# Fitting a minibinder to a DUF2202 protein

A minibinder of 82 residues lays its second and third helices against a DUF2202 domain-containing protein from Pyrococcus kukulkanii.

Target sequence: MVEEEKLAHDIYTKLYEKWGLKIFRNIENNESIHLNAVRLLLKKYNIPDPTKDEGIGEFKNPELQELYNKLIEEGMKSEIDALKVGALIEETNIR

Starting binder: ETLEEFLSSSGSETAKKEVEKRIRKLIKELKKAIKEYNKSGGSGGNDAYLEIIELLAKISEYQKELRFLQFYKDIKELKKKE

Structure prediction before any mutation:
């Protein structure tokens, strides 16, 4: 789901803004490249893209919005909590 | 063999599975390092903290490779629908 890809991107964006850890910037860049590639595929095949009008941290799926809010709250507590949030995101990405 | 022919082949599926296996192993190690950091209360966990960063960096590099392999497979599947 493209909103799930955006979720990971937005979280790493905010964690980098807060903590400045290089690892978050590197992962954010990788997520941005993948998110853009997915968006291009959706556009090419006329599949609706719900993220087109979403800002950072905004999600139409209420479960994703709640998850984003929870993970950001946790990741803002400390650098180690931000790293723990990163670990959770990477675990869910592998499926 | 072109890049596209490789990405469409059974060889690229094997490469994808190997990358997934490495990521899963690294995630297990990452969870262990996080537990060690938590047990120490942060005071004796500086090595565990650095290990967490290192493992997350390794995972991120393999995720990039996995996304590359999956991206071309997704394109191939979409083209078949046409």
């Amino acid at each position: 789901m493209v909103e799930e890809e955006k979720l990971a991107h937005d979280i790493y964006t905010k964690l980098y803004e807060k903590w400045g850890l290089k690892i978050f910037r590197n992962i954010e860049n990788n997520e941005s490249i993948h998110l853009n590639a997915v968006r291009l595929l959706l556009k090419k095949y006329n599949i609706p893209d719900p993220t087109k009008d979403e800002g950072i941290g905004e999600f139409k799926n209420p479960e994703l919005q709640e998850l984003y809010n929870k993970l950001i709250e946790e990741g803002m507590k400390s650098e180690i909590d931000a790293l723990k949030v990163g670990a959770l995101i990477e675990e869910t990405n592998i499926r | 063999e072109t890049l596209e022919e490789f990405l469409s082949s059974s060889g690229s599926e094997t490469a994808k599975k190997e990358v997934e296996k490495r990521i899963r192993k690294l995630i297990k190690e990452l969870k262990k390092a996080i537990k060690e950091y938590n047990k120490s209360g942060g005071s004796g966990g500086n090595d565990a903290y650095l290990e967490i960063i290192e493992l997350l960096a390794k995972i991120s590099e393999y995720q990039k490779e996995l996304r590359f392999l999956q991206f071309y497979k997704d394109i191939k599947e979409l083209k078949k629908k046409e």

The binder's helix 2 runs past target Ile94, Glu91, Ala87, Lys84 and Ile80. Helix 3 crosses the target's nonpolar Leu83, Ile23 and Ile27, meets acidic Glu90 and Glu31, and reaches Leu41 and Tyr45. Every structure and binding outcome here is a computer prediction, with no assay behind it.

Each round mutates the template, the best binder so far, and is compared with it.

## p.Leu56Ile/p.Ile59Trp

Binder Leu56 rests on target Ile23 and Ile27, and Ile59 on target Glu90. What do an isomer and a large ring do here? They are predicted to diminish binding sharply, and the template stays. The complex cannot be reliably modelled; crowding is plausible, but neither mutation can be singled out.

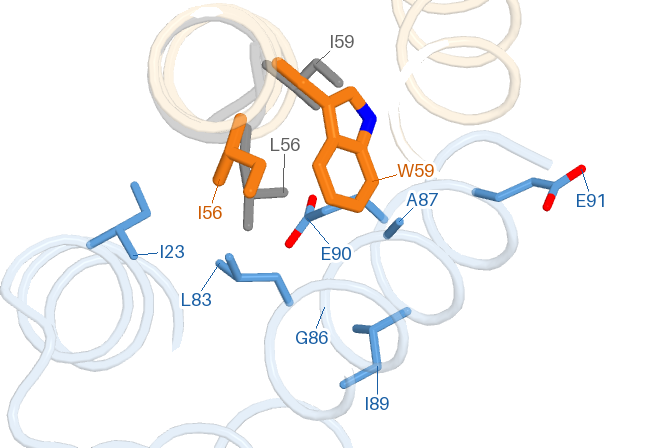
Mutations p.Leu56Ile/p.Ile59Trp overlaid on the earlier pose near target Ile23, Ala87 and Glu90, with old side chains gray, new ones orange and target residues blue. In every panel, a dashed line is a polar contact in that particular model; a bond that most other predictions lack is treated as absent in the text.

## p.Ile27Thr/p.Ile52Val

Binder Ile27 lies against target Glu91, and Ile52 against target Leu83. What if both shrink? The pair is computed to be highly unfavorable and is dropped. No dependable structure emerges, though lost nonpolar bulk may be responsible.

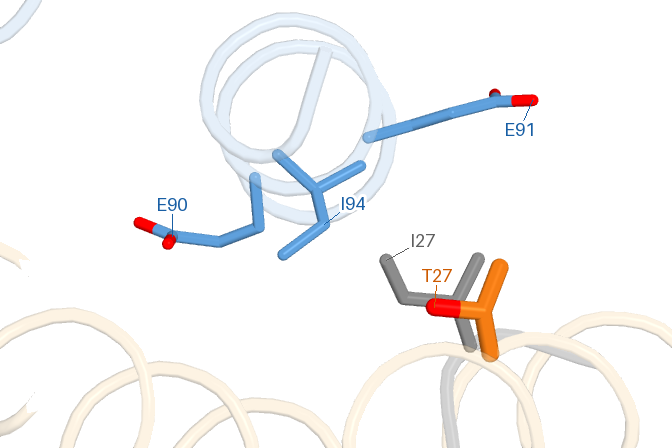
Mutation p.Ile27Thr overlaid on the earlier pose beside target Glu90, Glu91 and Ile94.

## p.Leu30Phe

Binder Leu30 touches target Ala87. How does an aromatic ring compare? It is predicted to boost binding and joins the template. Phe30 also reaches target Leu83 and Lys84, while binder Ile34 and Ile52 gain target Ile80. Alanine's tiny side chain probably leaves room for the ring, whose packing seems to outweigh lost hydrogen bonds to target Lys84 and Asn30.

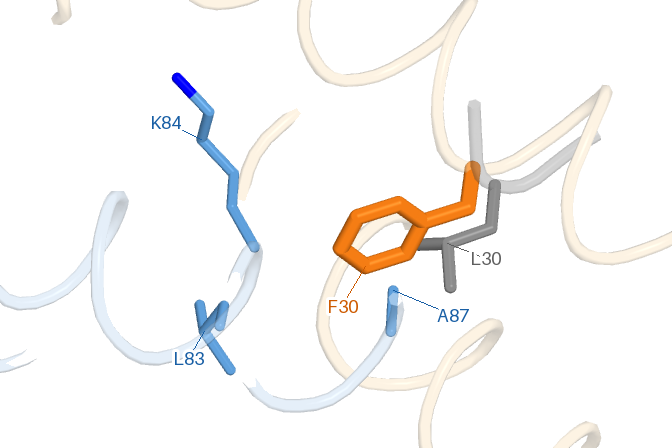
Mutation p.Leu30Phe with target Leu83, Lys84 and Ala87.

## p.Leu56Phe/p.Phe71Asp

Binder Leu56 nestles among target Ile23, Ile27, Leu83, Gly86 and Ala87; Phe71 covers target Ala37 and Leu41. What follows from adding one ring and removing another? The combination is computed to be unfavorable and is discarded. Phe56 adds target Tyr12 and Phe24, but binder Tyr49 and Ile52 leave target Leu83. Asp71 trades its nonpolar contacts for a hydrogen bond to target His34. Either loss could matter.

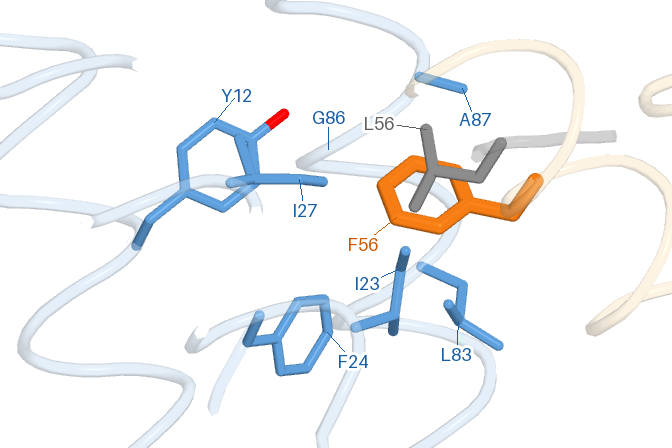
Mutation p.Leu56Phe among target Tyr12, Ile23, Phe24, Ile27 and Leu83.

## p.Ile23Arg/p.Ile59Val

Binder Ile23 leans on target Ile94, and Ile59 on target Glu90. What happens with a charge at the first and less bulk at the second? The mutations are predicted to diminish binding greatly and are rejected. The binder's placement becomes uncertain, perhaps because both weaken nonpolar packing.

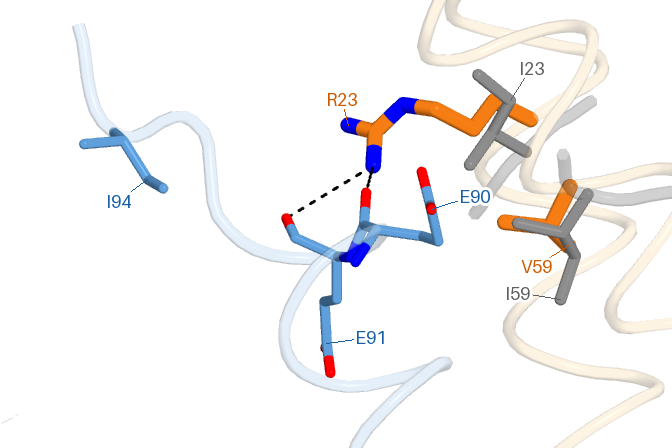
Mutations p.Ile23Arg/p.Ile59Val near target Glu90, Glu91 and Ile94.

## p.Ala57Met/p.Lys79Met

Binder Ala57 grazes target Ile23, while Lys79 lies along target Tyr45. How do two methionines fare? They are computed to be unfavorable, leaving the template unchanged. Each only brushes its partner, and binder Ile75 loses target Leu41, so the added nonpolar surface apparently finds little to cover.

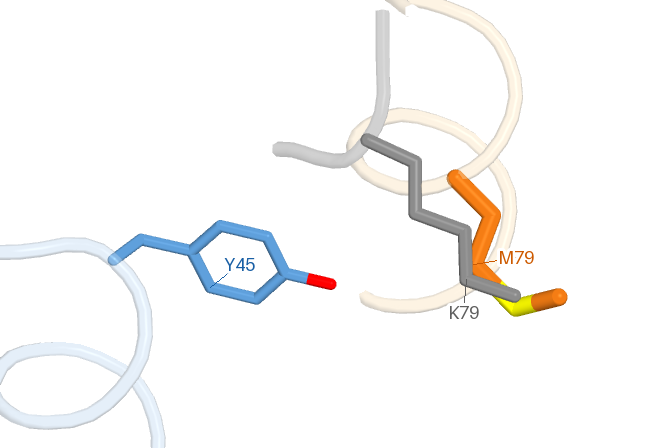
Mutation p.Lys79Met beside target Tyr45, with the old binder overlaid on the new pose.

## p.Glu20Lys/p.Gln70Arg

In the template, neither Glu20 nor Gln70 holds a lasting target contact. What do two positive charges bring? They are predicted to boost binding, and both are kept. Lys20 skims target Ile94, and Arg70 hydrogen-bonds to the backbone of target Asn93 and Ile94. Those bonds are a plausible cause, though the mutations are not tested apart.

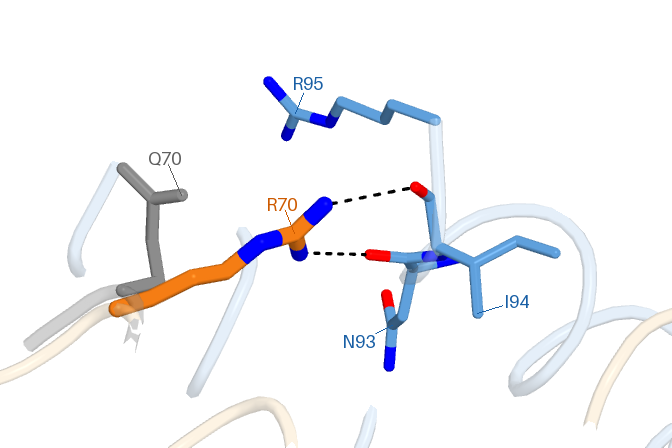
Mutation p.Gln70Arg with target Asn93, Ile94 and Arg95.

## p.Lys20Tyr/p.Gln63Asn

Binder Lys20 brushes target Ile94; Gln63 hydrogen-bonds to the side chain and backbone of target Glu90. What of a ring and a shorter amide? The pair is computed to be unfavorable and is set aside. Tyr20 settles on Ile94 and Asn63 keeps the bonds, but binder Arg24, Phe71 and Ile75 lose packing, suggesting a shifted fit.

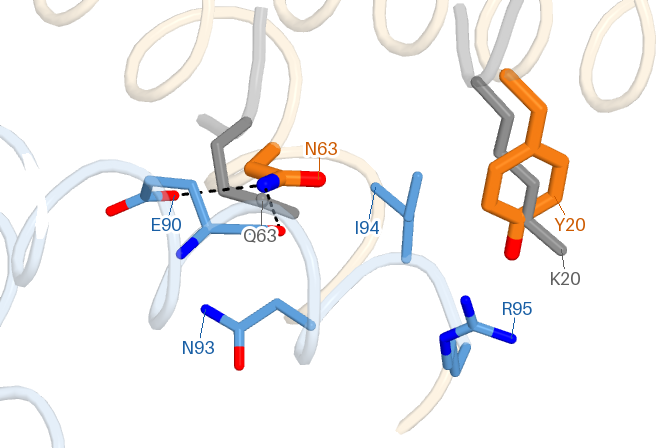
Mutations p.Lys20Tyr/p.Gln63Asn near target Glu90, Asn93 and Ile94.

## p.Leu56Met

Binder Leu56 contacts target Ile23, Ile27, Leu83 and Ala87. How does an unbranched chain compare? Methionine is predicted to diminish binding, so leucine stays. Met56 keeps those partners and adds target Gly86, while neighboring contacts reshuffle. Leucine's shape probably suits this pocket better, which would also fit the isoleucine and phenylalanine rounds.

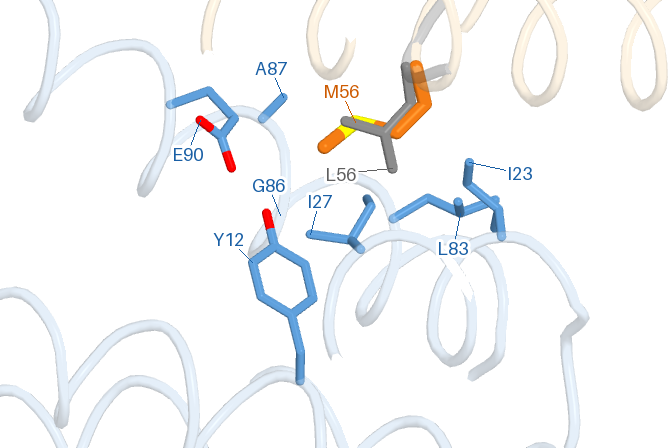
Mutation p.Leu56Met among target Ile23, Ile27, Leu83, Gly86 and Ala87.

## p.Gln63His/p.Leu78Val

Binder Gln63 bonds to target Glu90, and Leu78 sits on target Leu41 and Tyr45. Where do histidine and valine lead? Predicted binding is essentially unchanged, and the template stands. His63 loses the backbone bond but keeps the side-chain one and reaches target Asn93; Val78 retains both partners. Gains and losses may cancel.

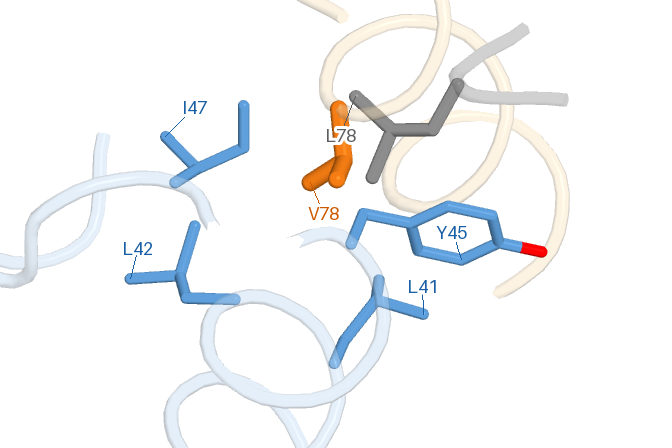
Mutation p.Leu78Val with target Leu41, Tyr45 and Ile47.

## p.Lys20Glu/p.Phe30Leu

Binder Lys20 skims target Ile94, and Phe30 spans target Leu83, Lys84 and Ala87. What if both revert? The reversal is computed to be unfavorable and is not kept. Glu20 touches Ile94, but Leu30 holds only Ala87. The hydrogen bonds to target Lys84 and Asn30 return as packing on target Ile80 fades, again suggesting that the packing matters more.

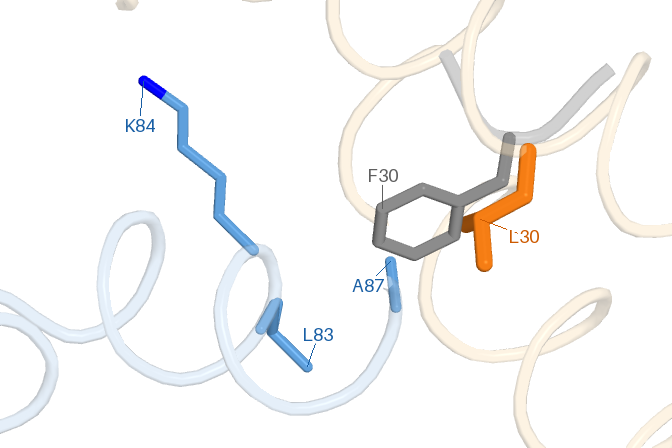
Mutation p.Phe30Leu with target Leu83, Lys84 and Ala87.

## p.Phe68Arg/p.Tyr72Leu

Binder Phe68 and Tyr72 have no persistent target partners. What does replacing them do? It is predicted to boost binding, and both mutations enter the template. Neither new residue engages the target, so direct contacts offer no explanation. Helix 3 may settle differently: Phe71 gains target Val38, Gln63 presses against target Glu90, and the binder's terminal Glu82 hydrogen-bonds to target Tyr45.

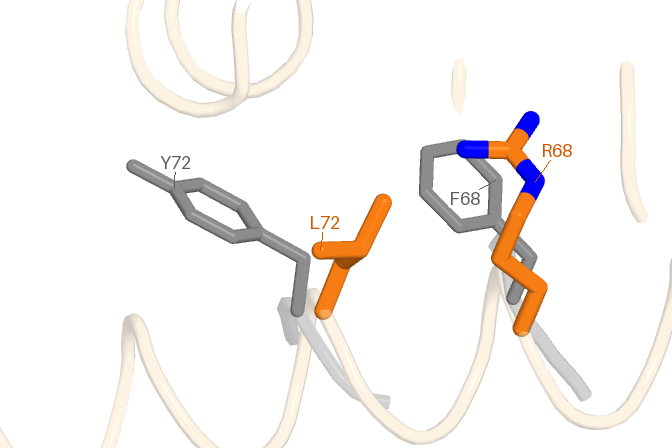
Mutations p.Phe68Arg/p.Tyr72Leu, with no target residue near enough to draw.

## p.Gln63Thr

Binder Gln63 both touches and hydrogen-bonds to target Glu90. How does threonine do? It is computed to be strongly unfavorable, and glutamine remains. Thr63 loses the backbone bond, and binder Arg24 and Arg70 let go of target Ile94. The histidine variant lost that bond without a net cost, so threonine's short, branched shape is the likelier problem.

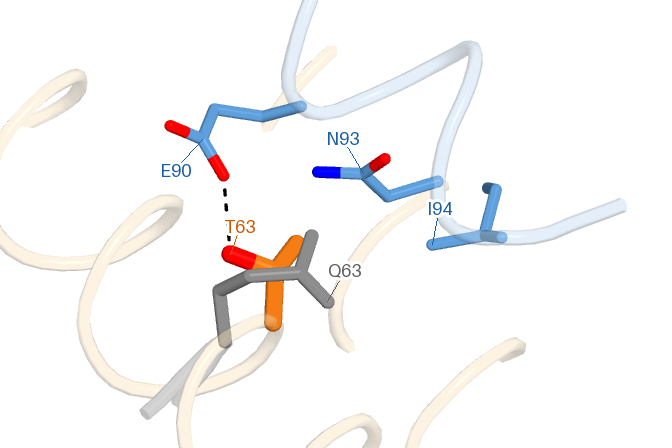
Mutation p.Gln63Thr beside target Glu90, Asn93 and Ile94.

## p.Lys31Tyr/p.Gln63Arg

Binder Lys31 forms a salt bridge with target Glu91, while Gln63 bonds to target Glu90. What if one site loses a charge and the other gains one? Together they are predicted to diminish binding and are dropped. Arg63 bridges to target Glu31 and Glu90, but Tyr31 merely grazes the surface. The lost salt bridge may be the cost, or Arg63 may compete with binder Arg67.

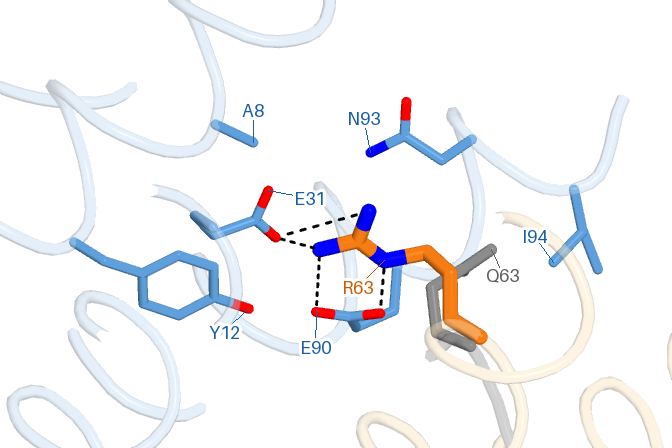
Mutation p.Gln63Arg with target Glu31, Glu90 and Asn93.

## p.Leu78His

Binder Leu78 covers target Leu41, Tyr45 and Ile47. What does a polar ring do there? Histidine is computed to be unfavorable, so leucine is retained. His78 loses Leu41, and binder Glu82 loses its bond to Tyr45. Valine kept Leu41, suggesting that this patch prefers an aliphatic partner.

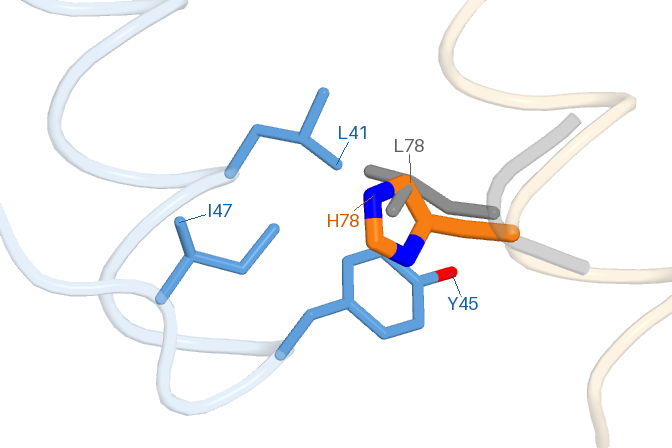
Mutation p.Leu78His with target Leu41, Tyr45 and Ile47.

## p.Gln63Arg/p.Arg67Asp

Binder Gln63 bonds to target Glu90; Arg67 pairs with target Glu31 and touches target His34. What if arginine moves one helical turn back, leaving an acid behind? The exchange is predicted to boost binding and becomes the template. Arg63 forms salt bridges with target Glu5, Glu31 and Glu90 and hydrogen-bonds to target Asn93. Asp67 keeps His34 but sits near the like charges of Glu5 and Glu31. Arg63 may serve this acidic cluster best without a rival arginine, though Lys31 is also intact this time.

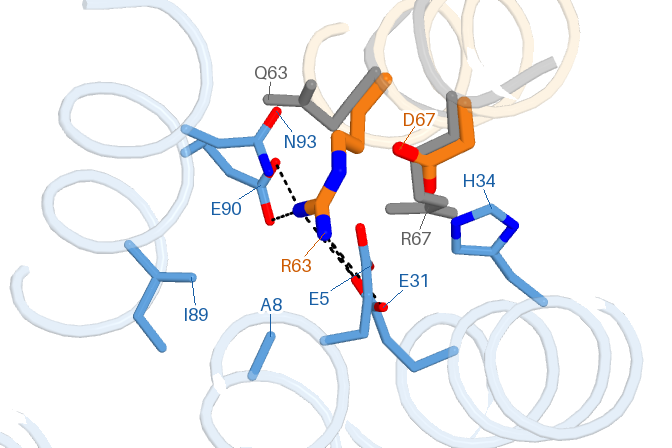
Mutations p.Gln63Arg/p.Arg67Asp among target Glu5, Glu31, His34, Glu90 and Asn93.

## p.Asn46Glu/p.Lys64Ile

Binder Asn46 has no regular target partner, and Lys64 rests on target Asn30. How do an acid and a nonpolar branch fare? They are computed to be unfavorable, and the template holds. Glu46 remains unengaged and Ile64 adds target His34, but binder Lys20 and Arg24 lose target Ile94. With contacts gained elsewhere too, the cause is unclear.

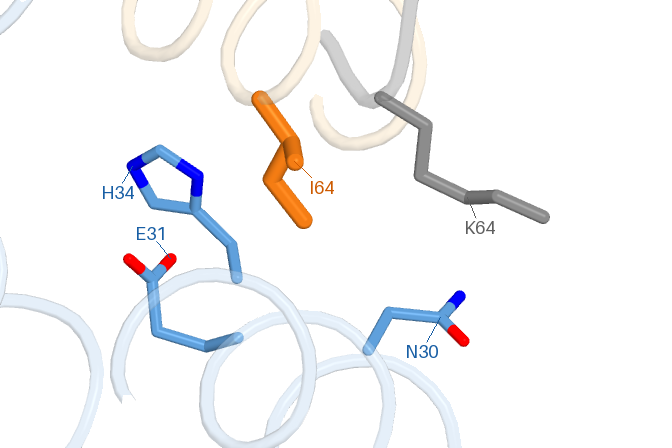
Mutation p.Lys64Ile with target Asn30, Glu31 and His34.

## What the target wants

The best design carries p.Glu20Lys/p.Leu30Phe/p.Gln63Arg/p.Arg67Asp/p.Phe68Arg/p.Gln70Arg/p.Tyr72Leu. Its interface is confidently modelled, and its predicted binding far exceeds that of the start.

Final binder: ETLEEFLSSSGSETAKKEVKKRIRKLIKEFKKAIKEYNKSGGSGGNDAYLEIIELLAKISEYRKELDRLRFLKDIKELKKKE

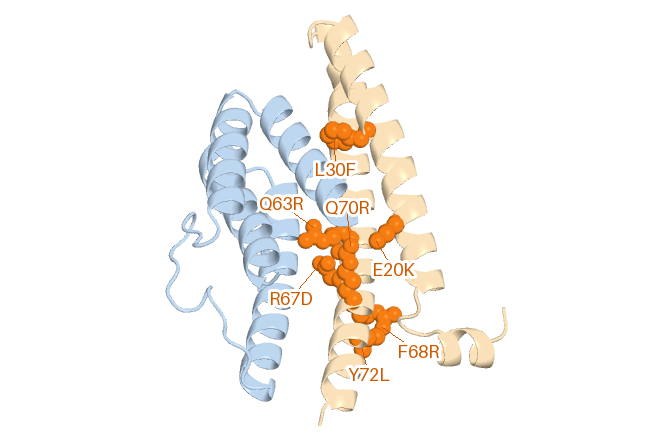
The final complex, with the target pale blue, the binder pale orange and side chains differing from the start as orange spheres.

The predictions favor a nonpolar core on the binder: phenylalanine at 30 over target Ala87, leucine at 56 beside target Ile23 and Ile27, and isoleucines at 23, 27, 52 and 59, although these last were changed only in pairs. Toward target Leu41, they favor keeping Phe71 and an aliphatic residue at 78.

On the polar side, they favor binder Arg63 in the target's Glu5, Glu31 and Glu90 cluster when accompanied by Asp67, with Lys31 facing target Glu91 and Arg70 reaching target Asn93. Binder Arg68 and Leu72 appear to help together, indirectly.

They disfavor threonine at binder position 63, methionine at 56, histidine at 78, and paired changes that shrink, swell or charge the core isoleucines.